The target is an HPt domain-containing protein from Micrococcales.

Target sequence: MLCGFIRHYEAMLDQRVERLQRALSAQDHEDWMDAVLSLKTSSAMAGAQALSTLAARLQEDFAKRPPAPVHWPPMERLAEIMEKLRRLAAETARQLQVFVQQVAGVI

Starting binder sequence: MPPAFKGIAGILEATPEELEEFIEEVEELYEESRERRGDRRTPDDIDFDAQEEEFLAVVRSLIAAQ

In silico complex, binder last:
Amino acid sequence: MLCGFIRHYEAMLDQRVERLQRALSAQDHEDWMDAVLSLKTSSAMAGAQALSTLAARLQEDFAKRPPAPVHWPPMERLAEIMEKLRRLAAETARQLQVFVQQVAGVI
Amino acid sequence: MPPAFKGIAGILEATPEELEEFIEEVEELYEESRERRGDRRTPDDIDFDAQEEEFLAVVRSLIAAQ
């Protein structure tokens, strides 16, 4: 039920962030846009507002850029973005684990 | 800005109107995902989409119970 969905979201969260990194490494704008949308939608459903908001801003920023990698943010900026995503994902996972424990404890 | 409803913790205490708003927001994002990806969905995306359907059914249940 709700707890099952949240546990699945946590299990997939690292893979979704890593998909974003792989898309950058492959210089694949289309795959990056797909990955950021998956992160945005899953985070909205899980109630992970901060991640959903960050993903939406990244989606918007990349959508207005031409697809060619020469038009992407510099490599240093991309590395900063990915580090921020990883930190926020880790904090989100910790908060969701607390929520799941609270719901399970009530039942 | 997204609705005041934040996360799973709020679902159990949300009003029916807040839950309907949440469903609409999620459905818009899901529609955007389908339009964006078309046939390019990974197995992980397909699995998550199936979970979304189950999750929204639970949320609609909560609305009907009120």

All structures and binding outcomes described here are computed, not measured.

The R37S/R40E/D44V variant, set against the parent sequence (the best design so far, here the starting one), is predicted to be a weaker binder. The substitutions change charged side chains in the binder's second helix, the following loop and the third helix. Neither sequence settles into a reliable position on the target, so no contact explains the decline.

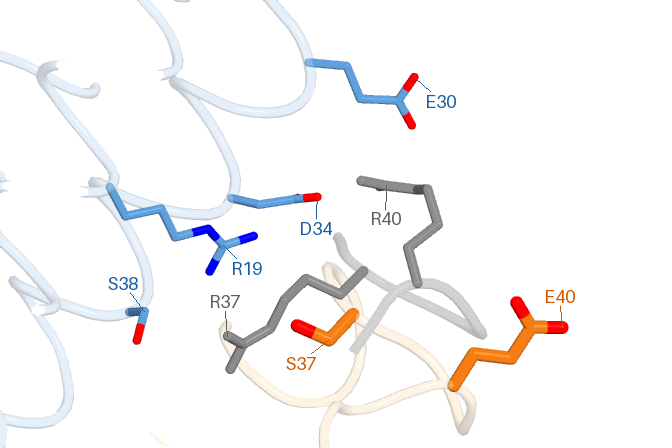
R37S and R40E near target R19, E30, D34 and S38, with old side chains in gray, new ones in orange and target residues in blue. In every panel, a dashed line is a polar contact in that particular model; the description keeps to bonds found in a majority of the models.

Given I8P, the model would expect binding that is essentially unaltered. Proline lacks a backbone NH and usually strains a helix, here the binder's first. With the binding mode uncertain before and after, there may be little organized interface to disturb. I8 stays.

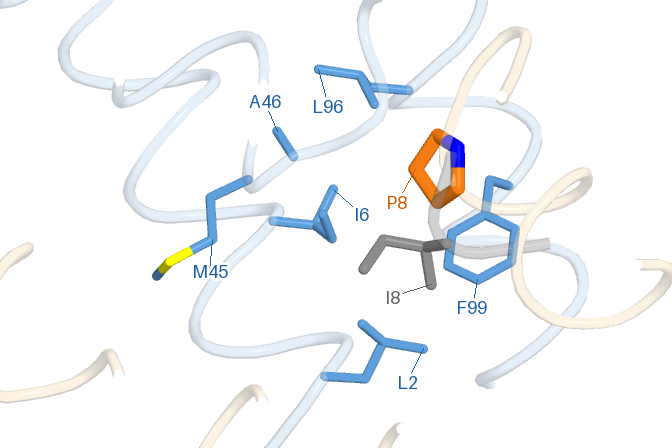
I8P with target L2, I6, M45, A46, L96 and F99.

Judged against the parent sequence, the E13S variant's predicted hold on the target is neither firmer nor looser. Trading a first-helix carboxylate for a small hydroxyl leaves the placement unresolved, and the substitution is not kept.

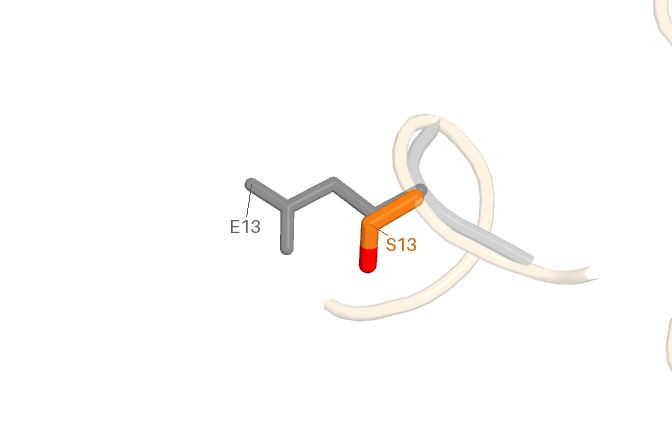
E13S, with the old binder laid onto the new pose and no target residue near enough to draw.

The computed outcome of D44A is a loss of binding. Both alanine and the earlier valine remove this third-helix charge, and both variants fare worse. The aspartate may therefore be useful, although no dependable complex yet shows why.

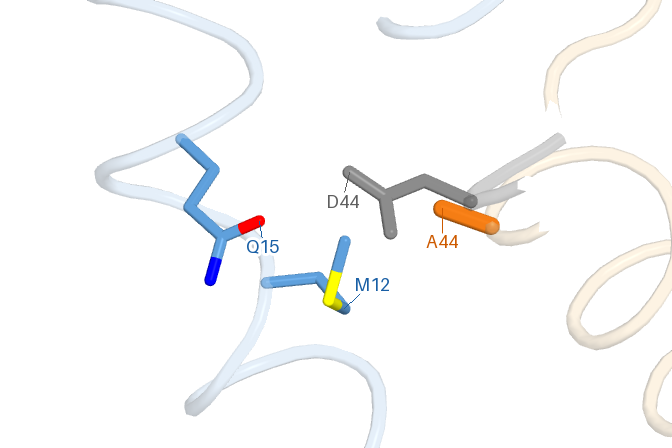
D44A with target M12 and Q15.

The I8W/L62M variant is predicted to bind more strongly than the parent sequence. A defined complex now appears. Binder W8 nestles among target L2, F5, I6, A46 and F99 and hydrogen bonds to the backbone of M45 and A46. An indole suits such a site, offering a broad nonpolar face with an NH donor at its edge. M62, in the third helix, makes no lasting contact, so W8 is the likelier cause, though the pair is not separated here. Both are carried forward.

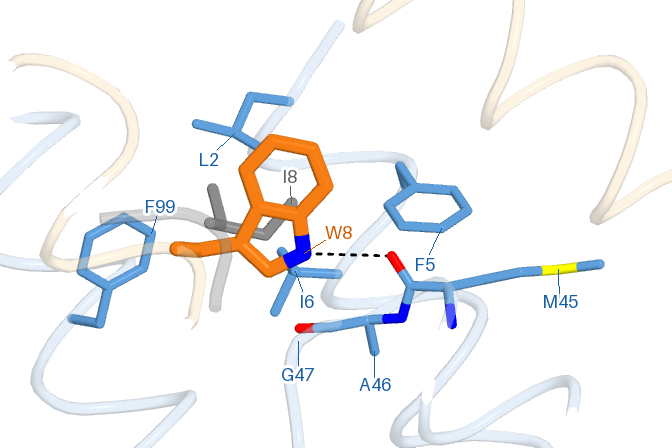
I8W with target L2, F5, I6, M45, A46, G47 and F99.

With F55W, the model expects improved binding. In the binder's third helix, F55 rests against target F5 and M45; tryptophan keeps those contacts and adds a hydrogen bond to the M45 backbone. Elsewhere, binder Q51 gains a bond to the backbone of target H8, while salt bridges from binder E32 to target K40 and binder D44 to target R16 lapse. The gain plausibly comes from adding a donor while preserving aromatic packing. W55 joins the parent sequence.

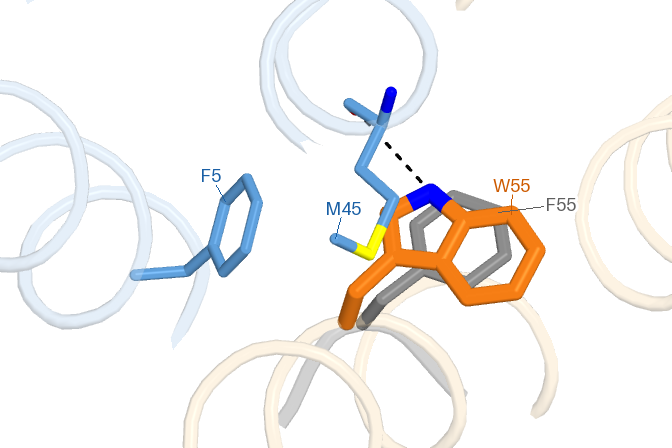
F55W with target F5 and M45.

The L29F/E32R/V58A variant's predicted grip is far looser than that of the parent sequence, and no trustworthy binding mode survives. In the parent's second helix, L29 lies against target K40 and T41, and E32 touches L37 and hydrogen bonds to Q59. Binder V58, in the third helix, covers target M1 and L2. Crowding at 29, a positive charge near target K40 and lost nonpolar surface at 58 are all possible causes.

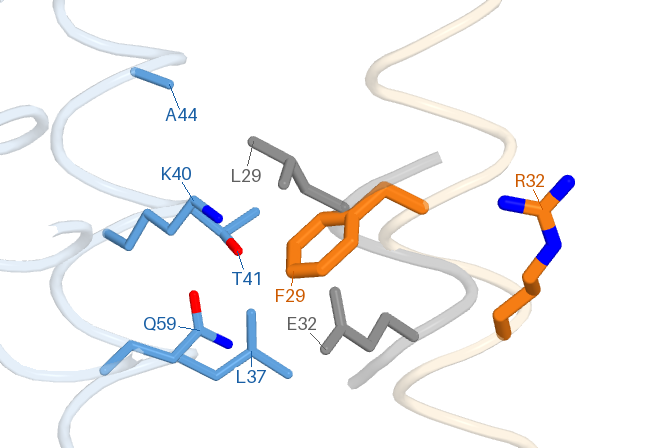
L29F and E32R, laid onto the earlier design's pose, with target L37, K40, T41, A44 and Q59.

For P2E/Q51A, the predicted result is a large loss of binding. Binder position 2, in the opening loop, has no persistent contact in either form. Q51, in the third helix, lies against target H8 and hydrogen bonds to its backbone and to R16, whereas alanine merely grazes target F5. The bond from binder E54 to H8 also disappears. Loss of this polar network is the likelier explanation.

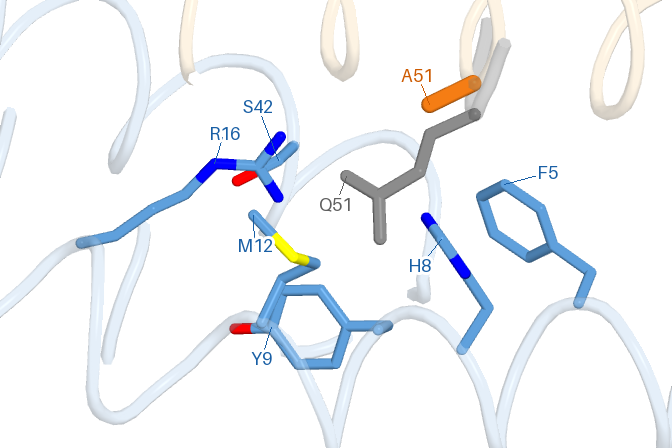
Q51A with target F5, H8, Y9, M12, R16 and S42.

The Q51D variant is modelled as a much weaker binder than the parent sequence, with no reliable placement. A negative charge might seem appropriate near target R16, but aspartate is shorter than glutamine and has no side-chain donor. This lone substitution suggests that the site needs the amide's reach and its ability both to donate and to accept hydrogen bonds.

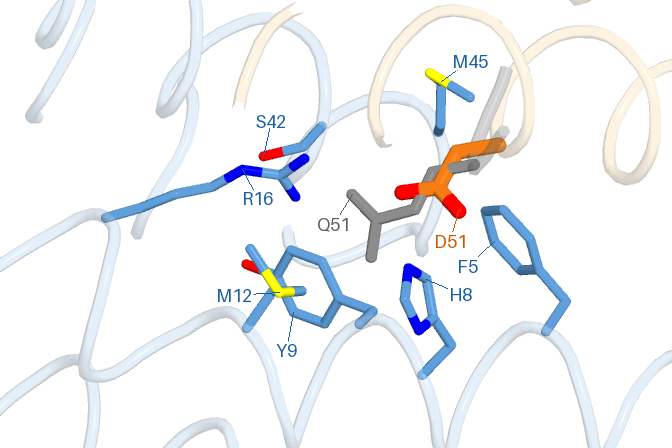
Q51D with target F5, H8, Y9, M12, R16, S42 and M45.

Given P2Q/Q51R/V58P, the model would expect sharply diminished binding. The complex again becomes uncertain. Arginine can donate hydrogen bonds, but it is longer than glutamine and would bring positive charge toward target R16. Proline at 58 could distort the third helix where it meets target M1 and L2. Blame cannot be apportioned, and Q51 remains in the parent sequence.

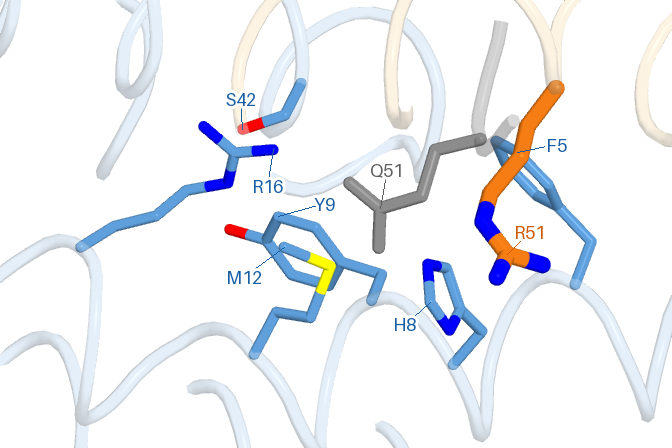
Q51R with target F5, H8, Y9, M12, R16 and S42.

Against the parent sequence, the F5N/R40Y variant's computed hold is looser. Both positions lie in binder loops. F5 has no steady partner, and asparagine only brushes target G47. Binder R40 forms a salt bridge with target D34, despite sitting near the like charge of R19, while tyrosine makes no lasting contact. Losing the bridge may outweigh relief of the repulsion, although binder L29 also slips off target K40.

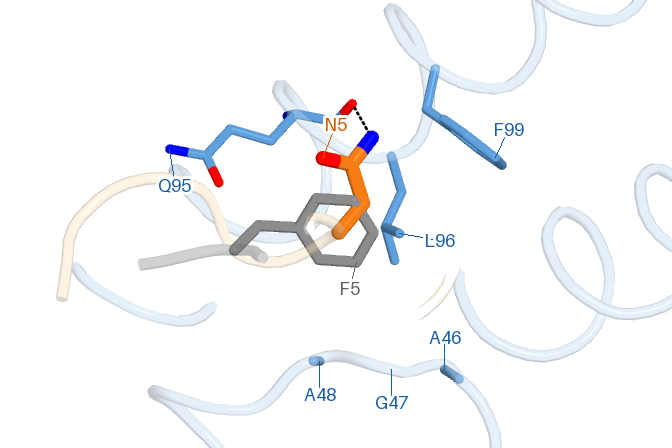
F5N with target A46, G47, A48, Q95, L96 and F99.

The predicted outcome of A4M/E32Y/E52L is a severe loss of binding, leaving no dependable complex. In the parent sequence, loop residue A4 skims target Q49, E32 bonds to target Q59, and third-helix E52 leans on target M45. All the replacements are largely nonpolar, yet evidently do not make a better fit together. Both variants that remove E32 fare very poorly, but neither isolates it.

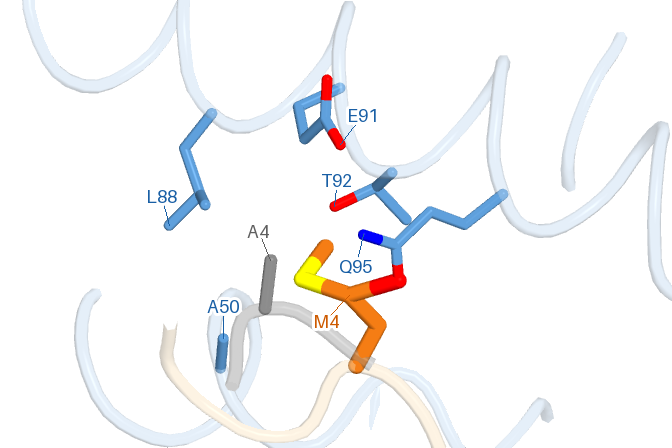
A4M with target A50, L88, E91, T92 and Q95.

The F5L/L29M/Y30F variant is expected to bind more weakly than the parent sequence. Binder L5 gains contact with target Q95, L96 and F99. In the second helix, M29 keeps target T41 but exchanges K40 for A44, and F30 settles against T41 and M45, where tyrosine only grazed T41. Meanwhile, binder F22 and E52 lose touch with target M45. The contacts do not clearly explain the decline, and the added nonpolar packing is no guarantee of a gain.

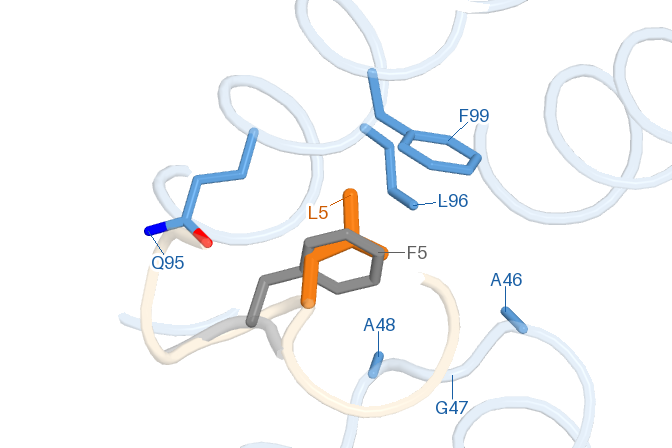
F5L with target A46, G47, A48, Q95, L96 and F99.

With W8P, modelled binding is diminished. Proline retains only target F99, giving up L2, F5, I6 and A46 along with the backbone hydrogen bond. The binder shifts, and its L12 leaves target F99. Proline may also strain the helix, but since it was no worse than isoleucine in the starting design, the loss more likely reflects the missing indole.

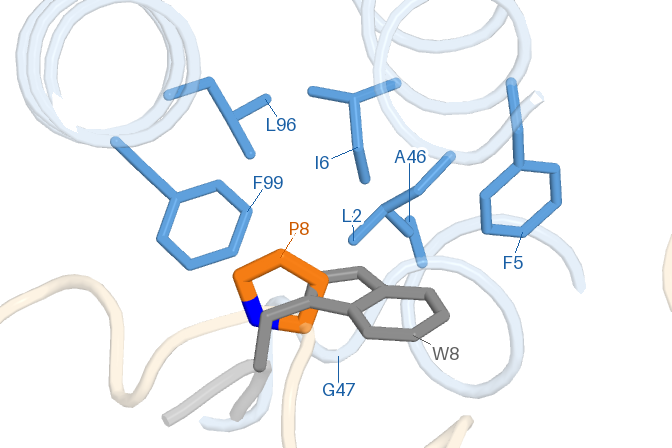
W8P with target L2, F5, I6, A46, G47, L96 and F99.

The A9E/R36F variant's predicted hold is firmer than that of the parent sequence. First-helix A9 only brushes target F99, and glutamate has no stable partner. In the second helix, R36 touches target M33, bonds to the E30 backbone and pairs with D34. Phenylalanine gives up those polar links but spreads across E30, M33, D34 and L37, suggesting that this helical surface welcomes a flat nonpolar ring. Binder L29 and S33 also gain hydrogen bonds to target T41, and binder E32 regains its bridge to K40. Neither substitution is tested alone, and both are kept.

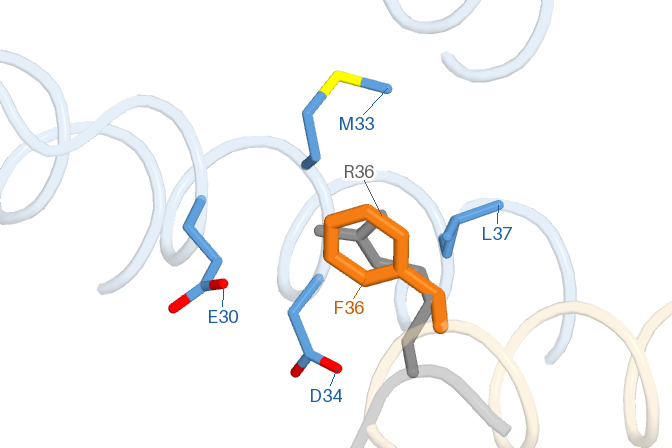
R36F with target E30, M33, D34 and L37.

The computed outcome of F5L/P43G/E52R is a gain in binding. Binder L5 loses phenylalanine's faint contact with target Q49, and R52 lies against target M45 as glutamate did. In the loop before the third helix, G43 gives up proline's contact with target R19, while neighboring binder D44 gains a salt bridge to that arginine. Binder R37 loses its links to target D34 and S38. A more flexible loop may help position D44, but no substitution can take sole credit. All three are carried forward.

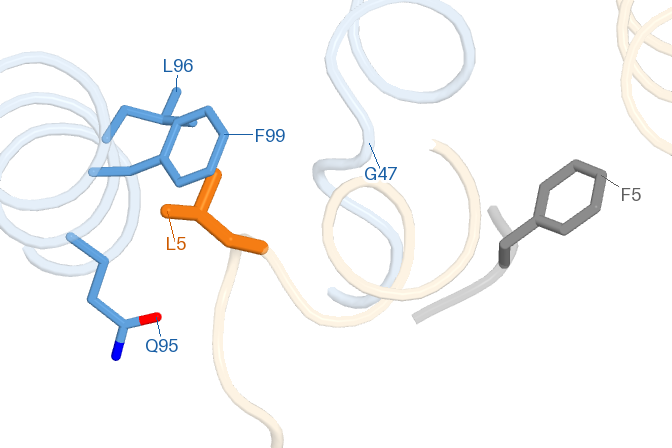
F5L, with the old binder laid onto the new pose, beside target G47, Q95, L96 and F99.

This last variant is the best overall, with a confidently modelled interface and far better predicted binding than the starting design.

Final binder sequence: MPPALKGWEGILEATPEELEEFIEEVEELYEESREFRGDRRTGDDIDFDAQREEWLAVVRSMIAAQ

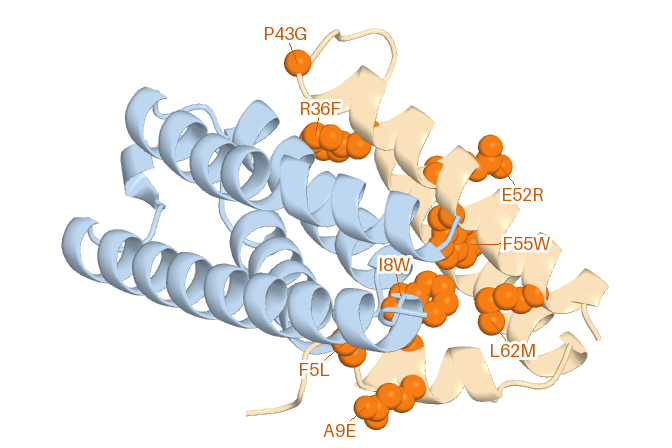
The final complex, with the target in pale blue, the binder in pale orange and side chains that differ from the start as orange spheres.

The predictions favor large aromatics on the target's nonpolar patch: binder W8 against target L2, F5, A46 and F99, with a backbone hydrogen bond, and binder W55 against F5 and M45, although its own hydrogen bond is absent from the final model. Binder L12, V26 and V58 extend this nonpolar cover. They also favor glutamine at 51, linking target H8 and R16, with binder D47 and E54 bonding to H8 nearby.

Along the second helix, the favored design places F36 over target M33 and L37, with L29 and S33 at target T41. Complementary charges complete the interface: binder E32 with target K40, binder R40 with target E30 and D34, and binder D44 with target R16 and R19. The predictions argue against replacing W8 with proline, shortening or charging Q51, and neutralizing D44. Less certainly, since the evidence comes from combined substitutions, they discourage disturbing L29, E32, R40 or V58.